The target is a bacterial phosphocarrier protein of the HPr family: MEFRASFVINNKLGLHARPAAKLAKLACAYKAQVFLVRAGQMADAKSVLDILTLACPPGTNLEVVAKGPDAEEAIEAILKLVKEKFGEE

The binder is a nanobody, and it starts as: EVQLVESGGGLVQPGGSLRLSCAASGFTFSDYTMSWVRQAPGKGLEWIGRITDDGIILYNPSLKSLVTISRDNSKNTLYLQMNSLRAEDTATYYCARDRDDTLSFRINGDIWGQGTTVTVSS

Here is the predicted structure of the unmutated complex.
């Protein structure tokens, strides 16, 4: 079963290295596969380098997709991190 | 008083599209997470998805329907765009105000509209 959600990057500097690292670290805590999708381009959410290839400035619309035994929990945790703006302004 | 009113339902042929609207009144719409839920004849409630006050959207992973949720806070209105409709999409569609700011994939409504009926038939 594949869980999906979408959100907009609102961080002032976009999804740069620091929030990408926080996202990847959080995603790595789960057994599920987790991907970010931007306009059809898919990135492994457990890889900081993959996330950065999406090049997400503020205002970018992203989808997150998870598959696996804990996919629902993974998505919920990621959305909480997004809502907190990755601990940034 | 707090009120949600759905509209836009009707009869549509398979493959067609409809946009449903939910007009909210009596509360600060922009502060709340809102959901769409449907109920097919003789079936239980099926959560379609939700949209938070700041634009995070979650969709039911078991739903095969092609839907898009959006909101316009300036008009106090929630939207459900449905495309490529199939007979299985025949249902009464409800909007709901979620009880709290949940980021879960479950029904969590505390205020519900009366529903609008969509019939997909050739």
């Amino acid at each position: 079963m594949e869980f999906r959600a979408s959100f907009v990057i609102n961080n002032k500097l976009g999804l740069h290295a620091r929030p990408a690292a926080k996202l990847a670290k959080l995603a790595c805590a789960y057994k599920a596969q987790v991907f970010l999708v931007r306009a059809g381009q898919m990135a492994d959410a457990k890889s900081v380098l993959d996330i950065l290839t999406l090049a997400c400035p503020p205002g970018t619309n992203l989808e997150v997709v998870a598959k696996g035994p804990d996919a629902e929990e993974a998505i919920e945790a990621i959305l909480k991190l997004v809502k907190e703006k990755f601990g940034e302004e | 008083e707090v009120q949600l009113v759905e509209s836009g339902g009707g009869l549509v042929q398979p493959g067609g599209s409809l946009r449903l609207s939910c007009a909210a009144s009596g509360f600060t719409f922009s502060d709340y997470t809102m959901s769409w839920v449907r109920q097919a004849p003789g079936k239980g409630l099926e959560w379609i998805g939700r949209i938070t006050d700041d634009g995070i959207i979650l969709y039911n992973p078991s739903l095969k329907s092609l839907v898009t949720i959006s909101r316009d806070n300036s008009k106090n209105t929630l939207y459900l765009q449905m495309n490529s409709l199939r007979a299985e999409d025949t249902a009464t569609y409800y909007c709901a105000r979620d009880r709290d700011d949940t980021l879960s994939f479950r029904i969590n409504g505390d205020i519900w509209g009366q529903g609008t009926t969509v019939t997909v038939s050739s």

The site spans a helix of the target, carrying E72, I75, E76, L79, K80 and K83, and a strand running from F3 to V8, with M1, E2 and E63 nearby. Numbering is sequential along each chain and follows no antibody scheme. The binder's CDR2 meets both strand and helix, while its CDR3 lies mainly against the helix. Binder residues D53, D54 and D101 form salt bridges with target K83, and binder P61 rests on target M1 and F3.

All the structures and outcomes here are a model's predictions, and none has been measured. We compare each mutant with the parent sequence, meaning the best design so far.

True or false: I56D weakens the nanobody's hold on the target? True, predicted binding is far weaker. In CDR2, I56 lies against target L79 and K83, whereas the mutant has no reliable bound position. Aspartate might seem a good partner for lysine, but it probably costs too much to put a charge against leucine.

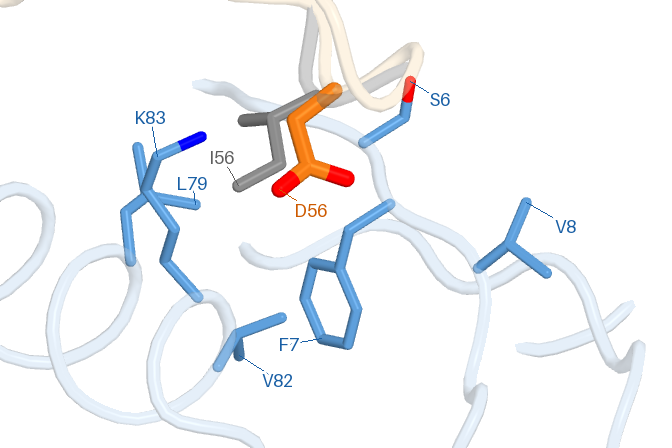
I56D on the parent's pose, with the old side chain gray, the new one orange, and target residues, including L79 and K83, blue. Here and below, any dashes link polar atoms that lie close in one sampled model; the description keeps to bonds found in a majority of the models.

Does S104R improve complementarity at the interface? Yes, modelled binding improves. The short CDR3 serine only grazes target E76, while arginine reaches it and forms a salt bridge, the likely source of the gain. This mutant becomes the parent sequence.

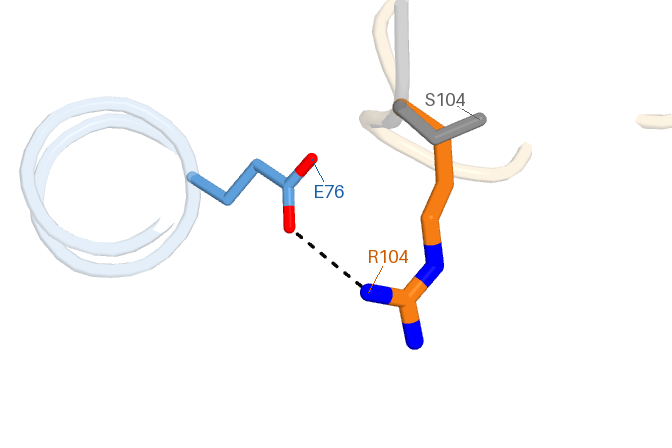
S104R beside target E76.

Can you tell me what L103R does to affinity? It lowers predicted affinity sharply. L103, in CDR3, sits against target L79 and K83, and with arginine the model cannot place the binder with confidence. A positive charge here presumably spoils a nonpolar contact and repels the nearby lysines.

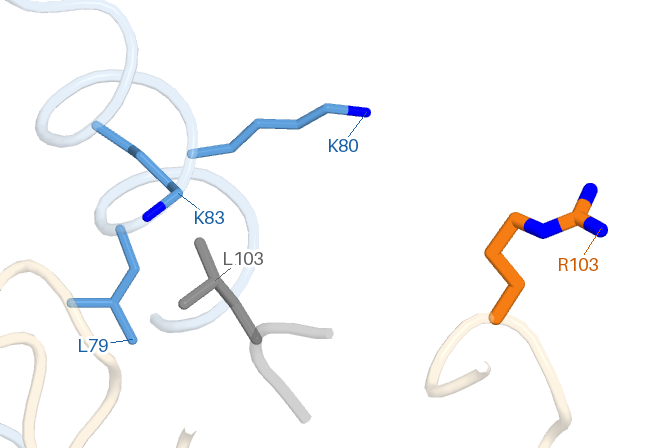
L103R on the parent's pose, with target L79, K80 and K83.

Does R104Y impair binding? Yes, computed binding is impaired. The salt bridge to target E76 disappears, and tyrosine hardly meets that glutamate. Size alone seems a poor replacement for charge, so R104 stays.

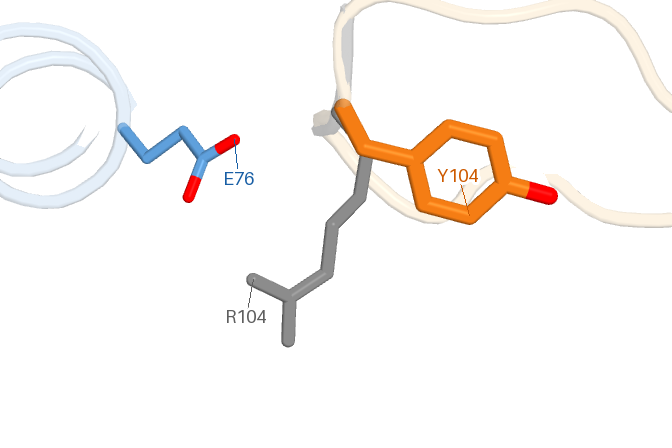
R104Y beside target E76.

True or false: D54E, Y59N and L103P together make a weaker binder? True, it is predicted to be much weaker. In the parent sequence, D54 pairs with target K83, Y59 lies on target R4 and shares a backbone hydrogen bond with it, and L103 covers target L79 and K83. The mutant yields no convincing complex. Proline may distort CDR3, but we cannot separate its effect from the others.

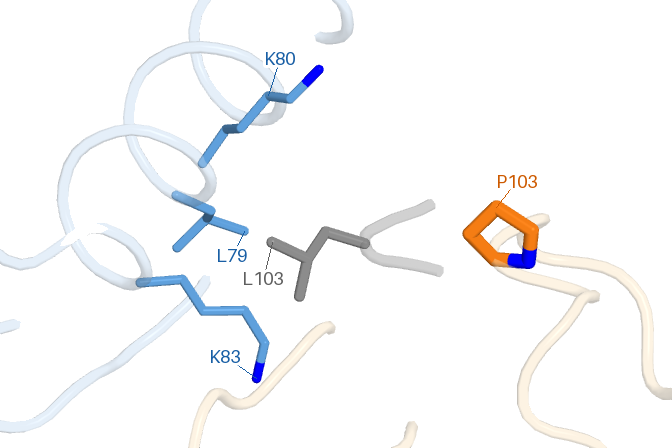
L103P on the parent's pose, with target L79, K80 and K83.

Do I56V, L103D and F105N improve the fit to the target? No, modelled binding worsens greatly. I56 and L103 ordinarily meet target L79 and K83, while F105 in CDR3 nestles among target F3, R4, E72, I75 and E76. No dependable pose remains. The loss of so much hydrophobic surface is a plausible cause, though each substitution's share is unknown.

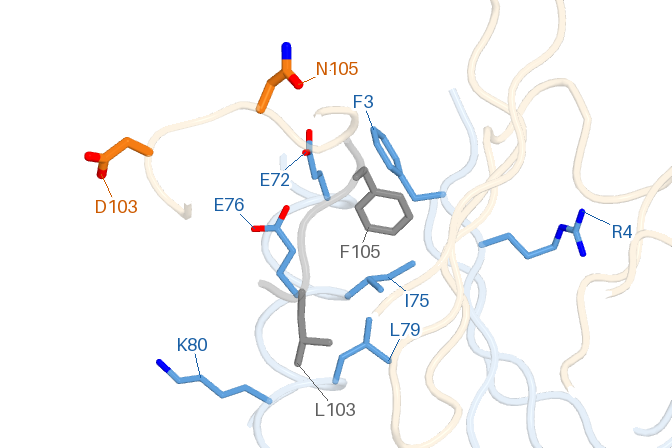
F105N and L103D on the parent's pose, with target residues including F3, I75 and L79.

What does G55Y do to affinity? It leaves predicted affinity about the same. G55, in CDR2, brushes target S6 and F7, and tyrosine extends that light contact to V8. There appears to be room for the ring but little gained from it in this mutant, so the parent sequence keeps glycine.

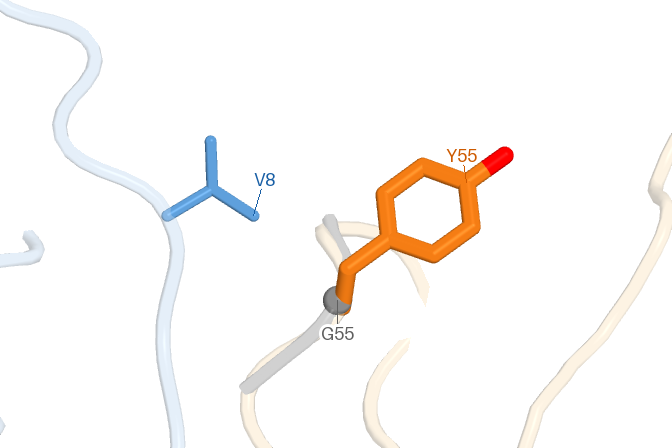
G55Y beside target V8.

Does I57Y impair binding to the target? Yes, the model expects poorer binding. This CDR2 position keeps its backbone hydrogen bond to target S6, but binder Y59 loses both its packing and its backbone bond with target R4. Binder L103 gains contact with target K80, and F105 a backbone hydrogen bond to target E72. Apparently these gains on the helix do not repay the loss along the strand.

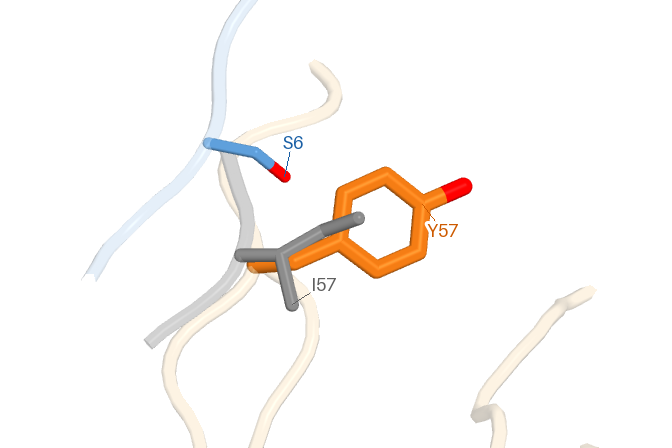
I57Y beside target S6.

True or false: R104H makes the nanobody a weaker binder? False; its predicted binding barely shifts. Histidine replaces the salt bridge to target E76 with a hydrogen bond and close packing. Taken with serine and tyrosine, this suggests that a direct polar interaction with E76 matters, and that it need not be a salt bridge. We keep R104.

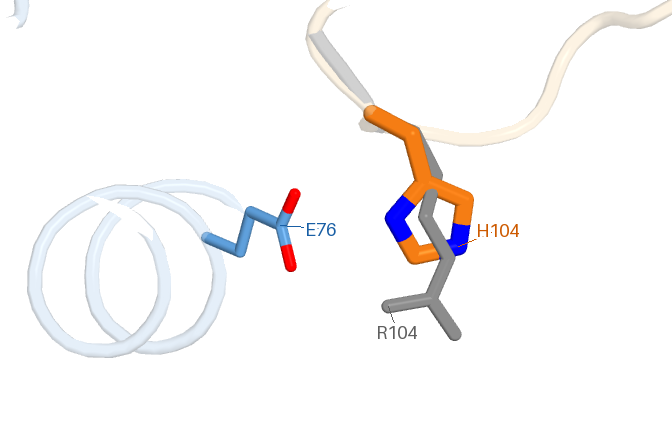
R104H beside target E76.

Does D54K make the two surfaces more complementary? No, computed binding is far worse. D54 in CDR2 forms a salt bridge with target K83, and reversing its charge leaves the binder's placement uncertain. Most likely an attraction has become a repulsion between lysines.

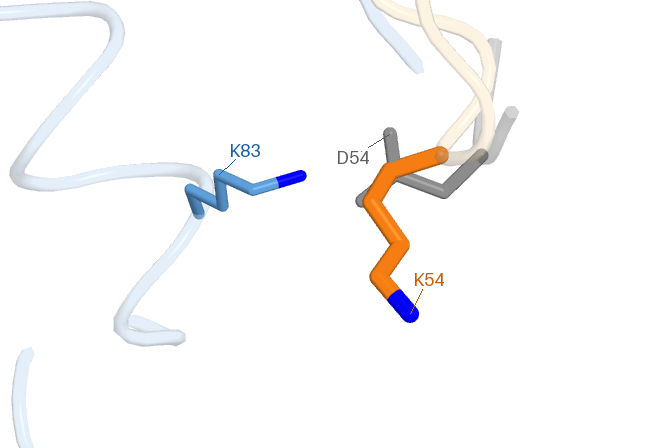
D54K on the parent's pose, with target K83.

What would you say I57L, L58H and Y59R do to affinity? They lower it steeply, in the prediction. This stretch of CDR2 normally bonds to the target backbone, I57 with S6 and Y59 with R4, while L58 leans on target L79. The mutant has no trustworthy pose. Histidine may be too polar for L79, and arginine may repel R4, but neither idea is tested alone.

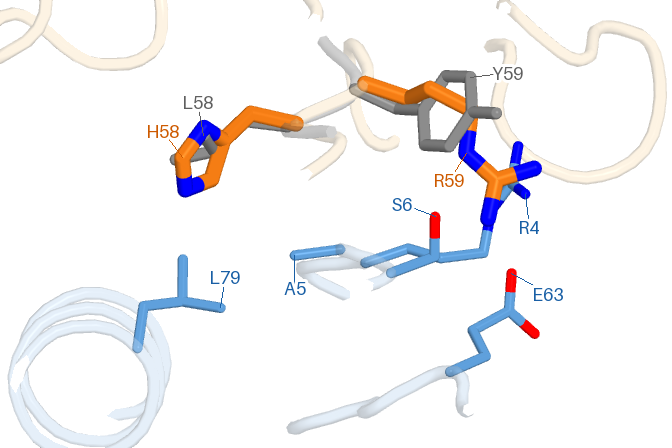
L58H and Y59R on the parent's pose, with target residues including R4, S6 and L79.

Does F105M impair binding? Yes, modelled binding is severely impaired. Phenylalanine spans target F3 and R4 on the strand and E72, I75 and E76 on the helix, and with methionine the model is unsure how the proteins meet. Methionine is hydrophobic too, so the broad, rigid ring is probably what suits this spot.

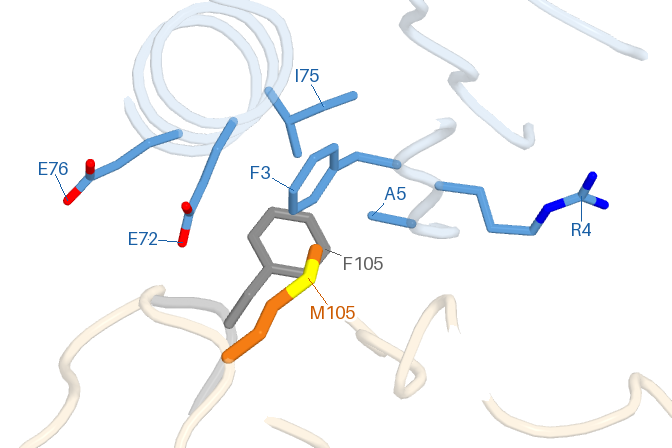
F105M among target F3, R4, A5, E72, I75 and E76.

True or false: L58I weakens binding? True, and the predicted loss is large. Both leucine and isoleucine rest against target L79, so the contacts do not explain the result. Perhaps branching next to the backbone fits poorly in this part of CDR2.

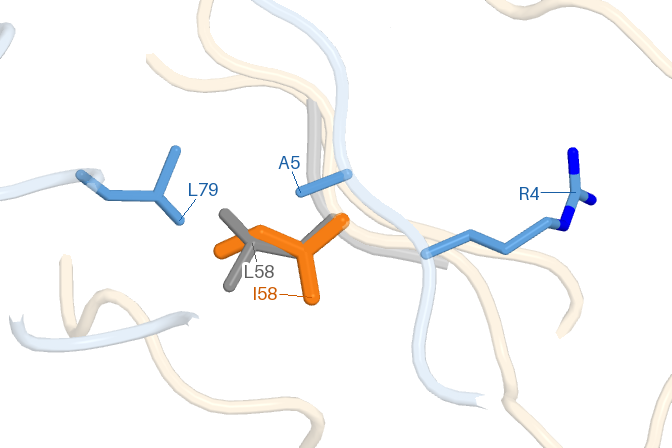
L58I with target R4, A5 and L79.

Does L103Y improve complementarity with the target? No, computed binding worsens. Tyrosine keeps leucine's contacts with target L79 and K83 and adds K80, while binder F105 gains a backbone hydrogen bond to target E72. Nothing in these contacts accounts for the decline, which reminds us that touching more of the target need not mean fitting it better.

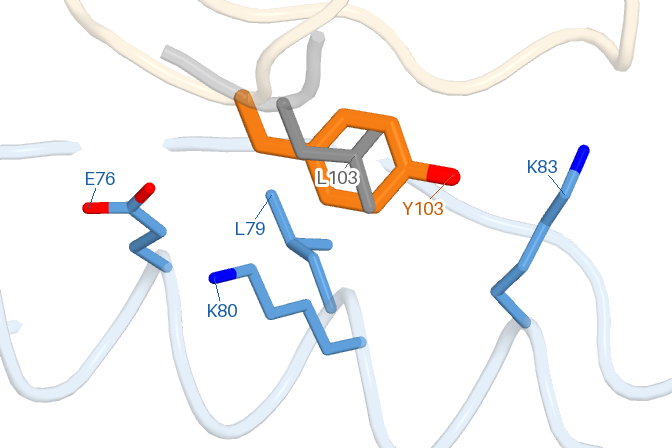
L103Y with target E76, L79, K80 and K83.

Tell me, what does L58W do to affinity? It greatly lowers the expected affinity. Where leucine sits on target L79, tryptophan gives no well-defined complex. Its double ring is probably too bulky, and together with L58I this points to a space with strict demands on shape.

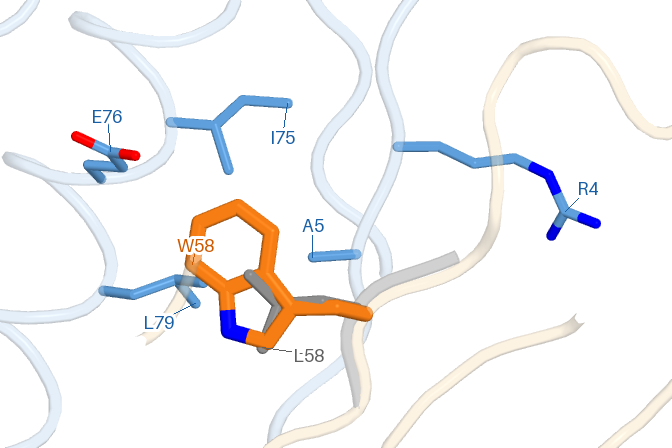
L58W on the parent's pose, with target residues including A5, I75 and L79.

Do Y59W, R106T and G109A impair binding? No, they improve predicted binding. Tryptophan gives up tyrosine's backbone bond with target R4 but spreads along R4, A5 and S6. Elsewhere, binder L103 picks up target K80, and F105 makes a backbone hydrogen bond to target E72. CDR3 positions 106 and 109 have no lasting target contact before or after. The larger ring is a tempting explanation, but the other substitutions could help by shaping the loop. All three enter the parent sequence.

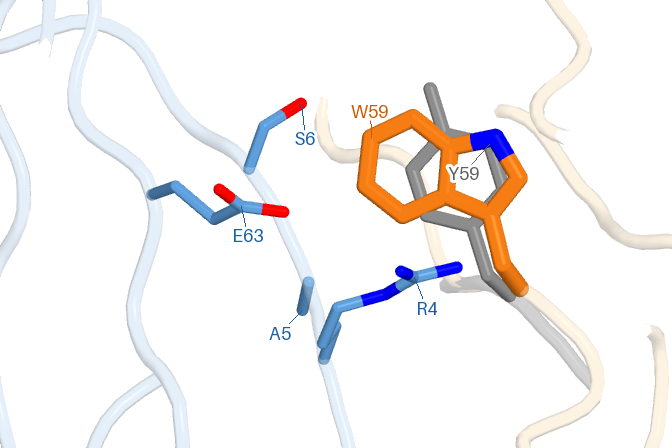
Y59W with target R4, A5, S6 and E63.

True or false: I57T, W59Y and A109G make a weaker binder? True, the model makes it far weaker. Threonine keeps the backbone bond to target S6 and adds another hydrogen bond to it. The restored Y59, however, only skims target R4, where tryptophan covers R4 through S6, and position 109 still makes no steady contact. Lost packing along the strand may contribute, although no substitution is isolated here.

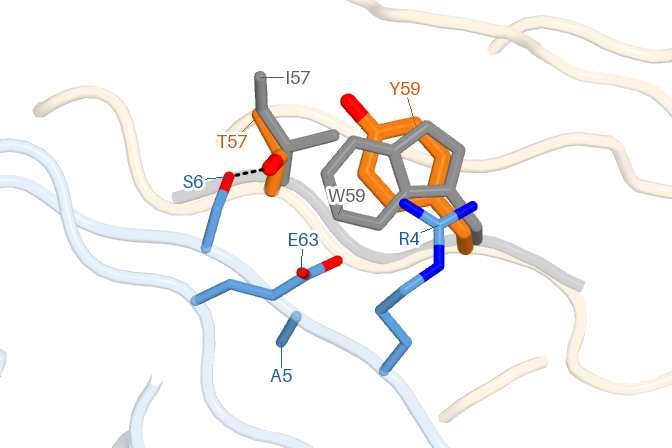
W59Y and I57T with target R4, A5, S6 and E63.

Does F105I give a better fit at the interface? No, predicted binding falls a long way. F105 now lies against target F3, R4, E72 and I75, with a backbone hydrogen bond to E72, and the mutant cannot be placed reliably. As with methionine, a nonpolar side chain without the ring seems insufficient.

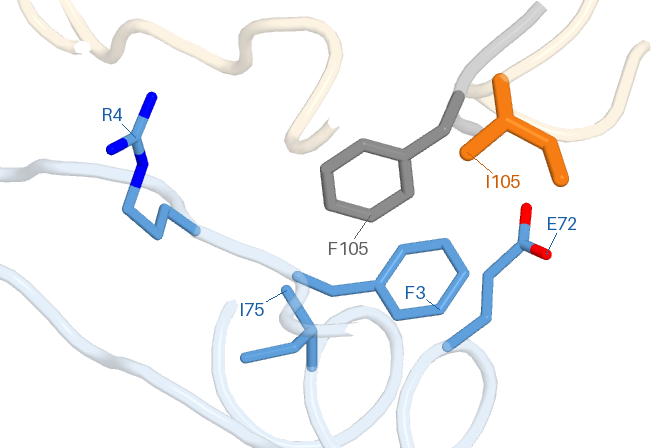
F105I on the parent's pose, with target F3, R4, E72 and I75.

What does G55Y do to affinity in the present parent sequence? It raises the computed affinity. Glycine here just brushes target S6, while tyrosine lightly touches S6, F7 and V8. These are the same faint contacts as in the earlier, neutral G55Y mutant, so they do not explain the gain. The benefit seems to depend on the background, which now includes W59, T106 and A109. We keep Y55.

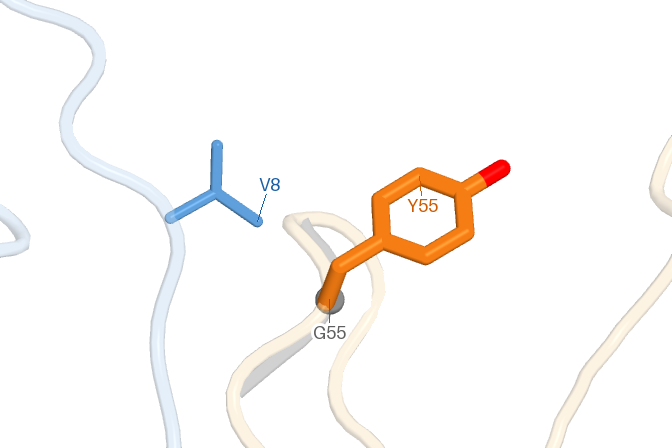
G55Y beside target V8.

The best design overall thus carries G55Y, Y59W, S104R, R106T and G109A, and is predicted to bind far better than the starting nanobody. Its sequence is: EVQLVESGGGLVQPGGSLRLSCAASGFTFSDYTMSWVRQAPGKGLEWIGRITDDYIILWNPSLKSLVTISRDNSKNTLYLQMNSLRAEDTATYYCARDRDDTLRFTINADIWGQGTTVTVSS

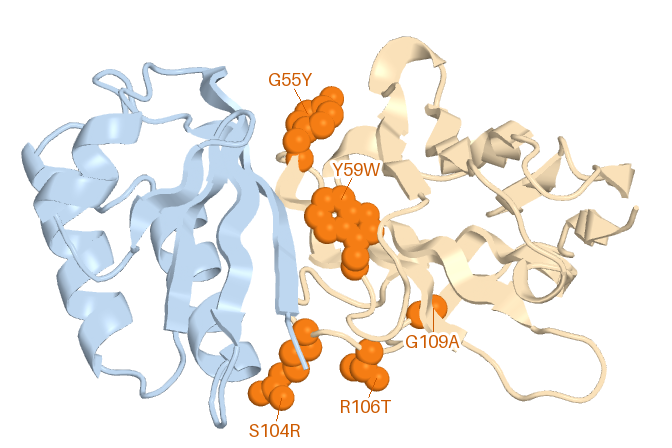
The final complex, with the target pale blue, the binder pale orange, and side chains that differ from the start as orange spheres.

So what does this target want from a binder? Along its helix, the predictions favor hydrophobic side chains around target L79, supplied by binder I56, L58 and L103, with the aromatic F105 reaching between target F3 and I75. They favor matching charges around that patch: acidic binder residues at 53, 54 and 101 for target K83, and arginine at 104 for target E76, with histidine doing about as well. Along the strand, they favor I57 bonded to the backbone of target S6, W59 in the company of T106 and A109, and, in that setting, Y55.

The predictions argue against putting a charge at binder positions 56 or 103, a lysine at 54, or a tyrosine at 57, 103 or 104. They also favor leaving L58 and F105 alone, since even the hydrophobic replacements tried there cost much of the modelled binding.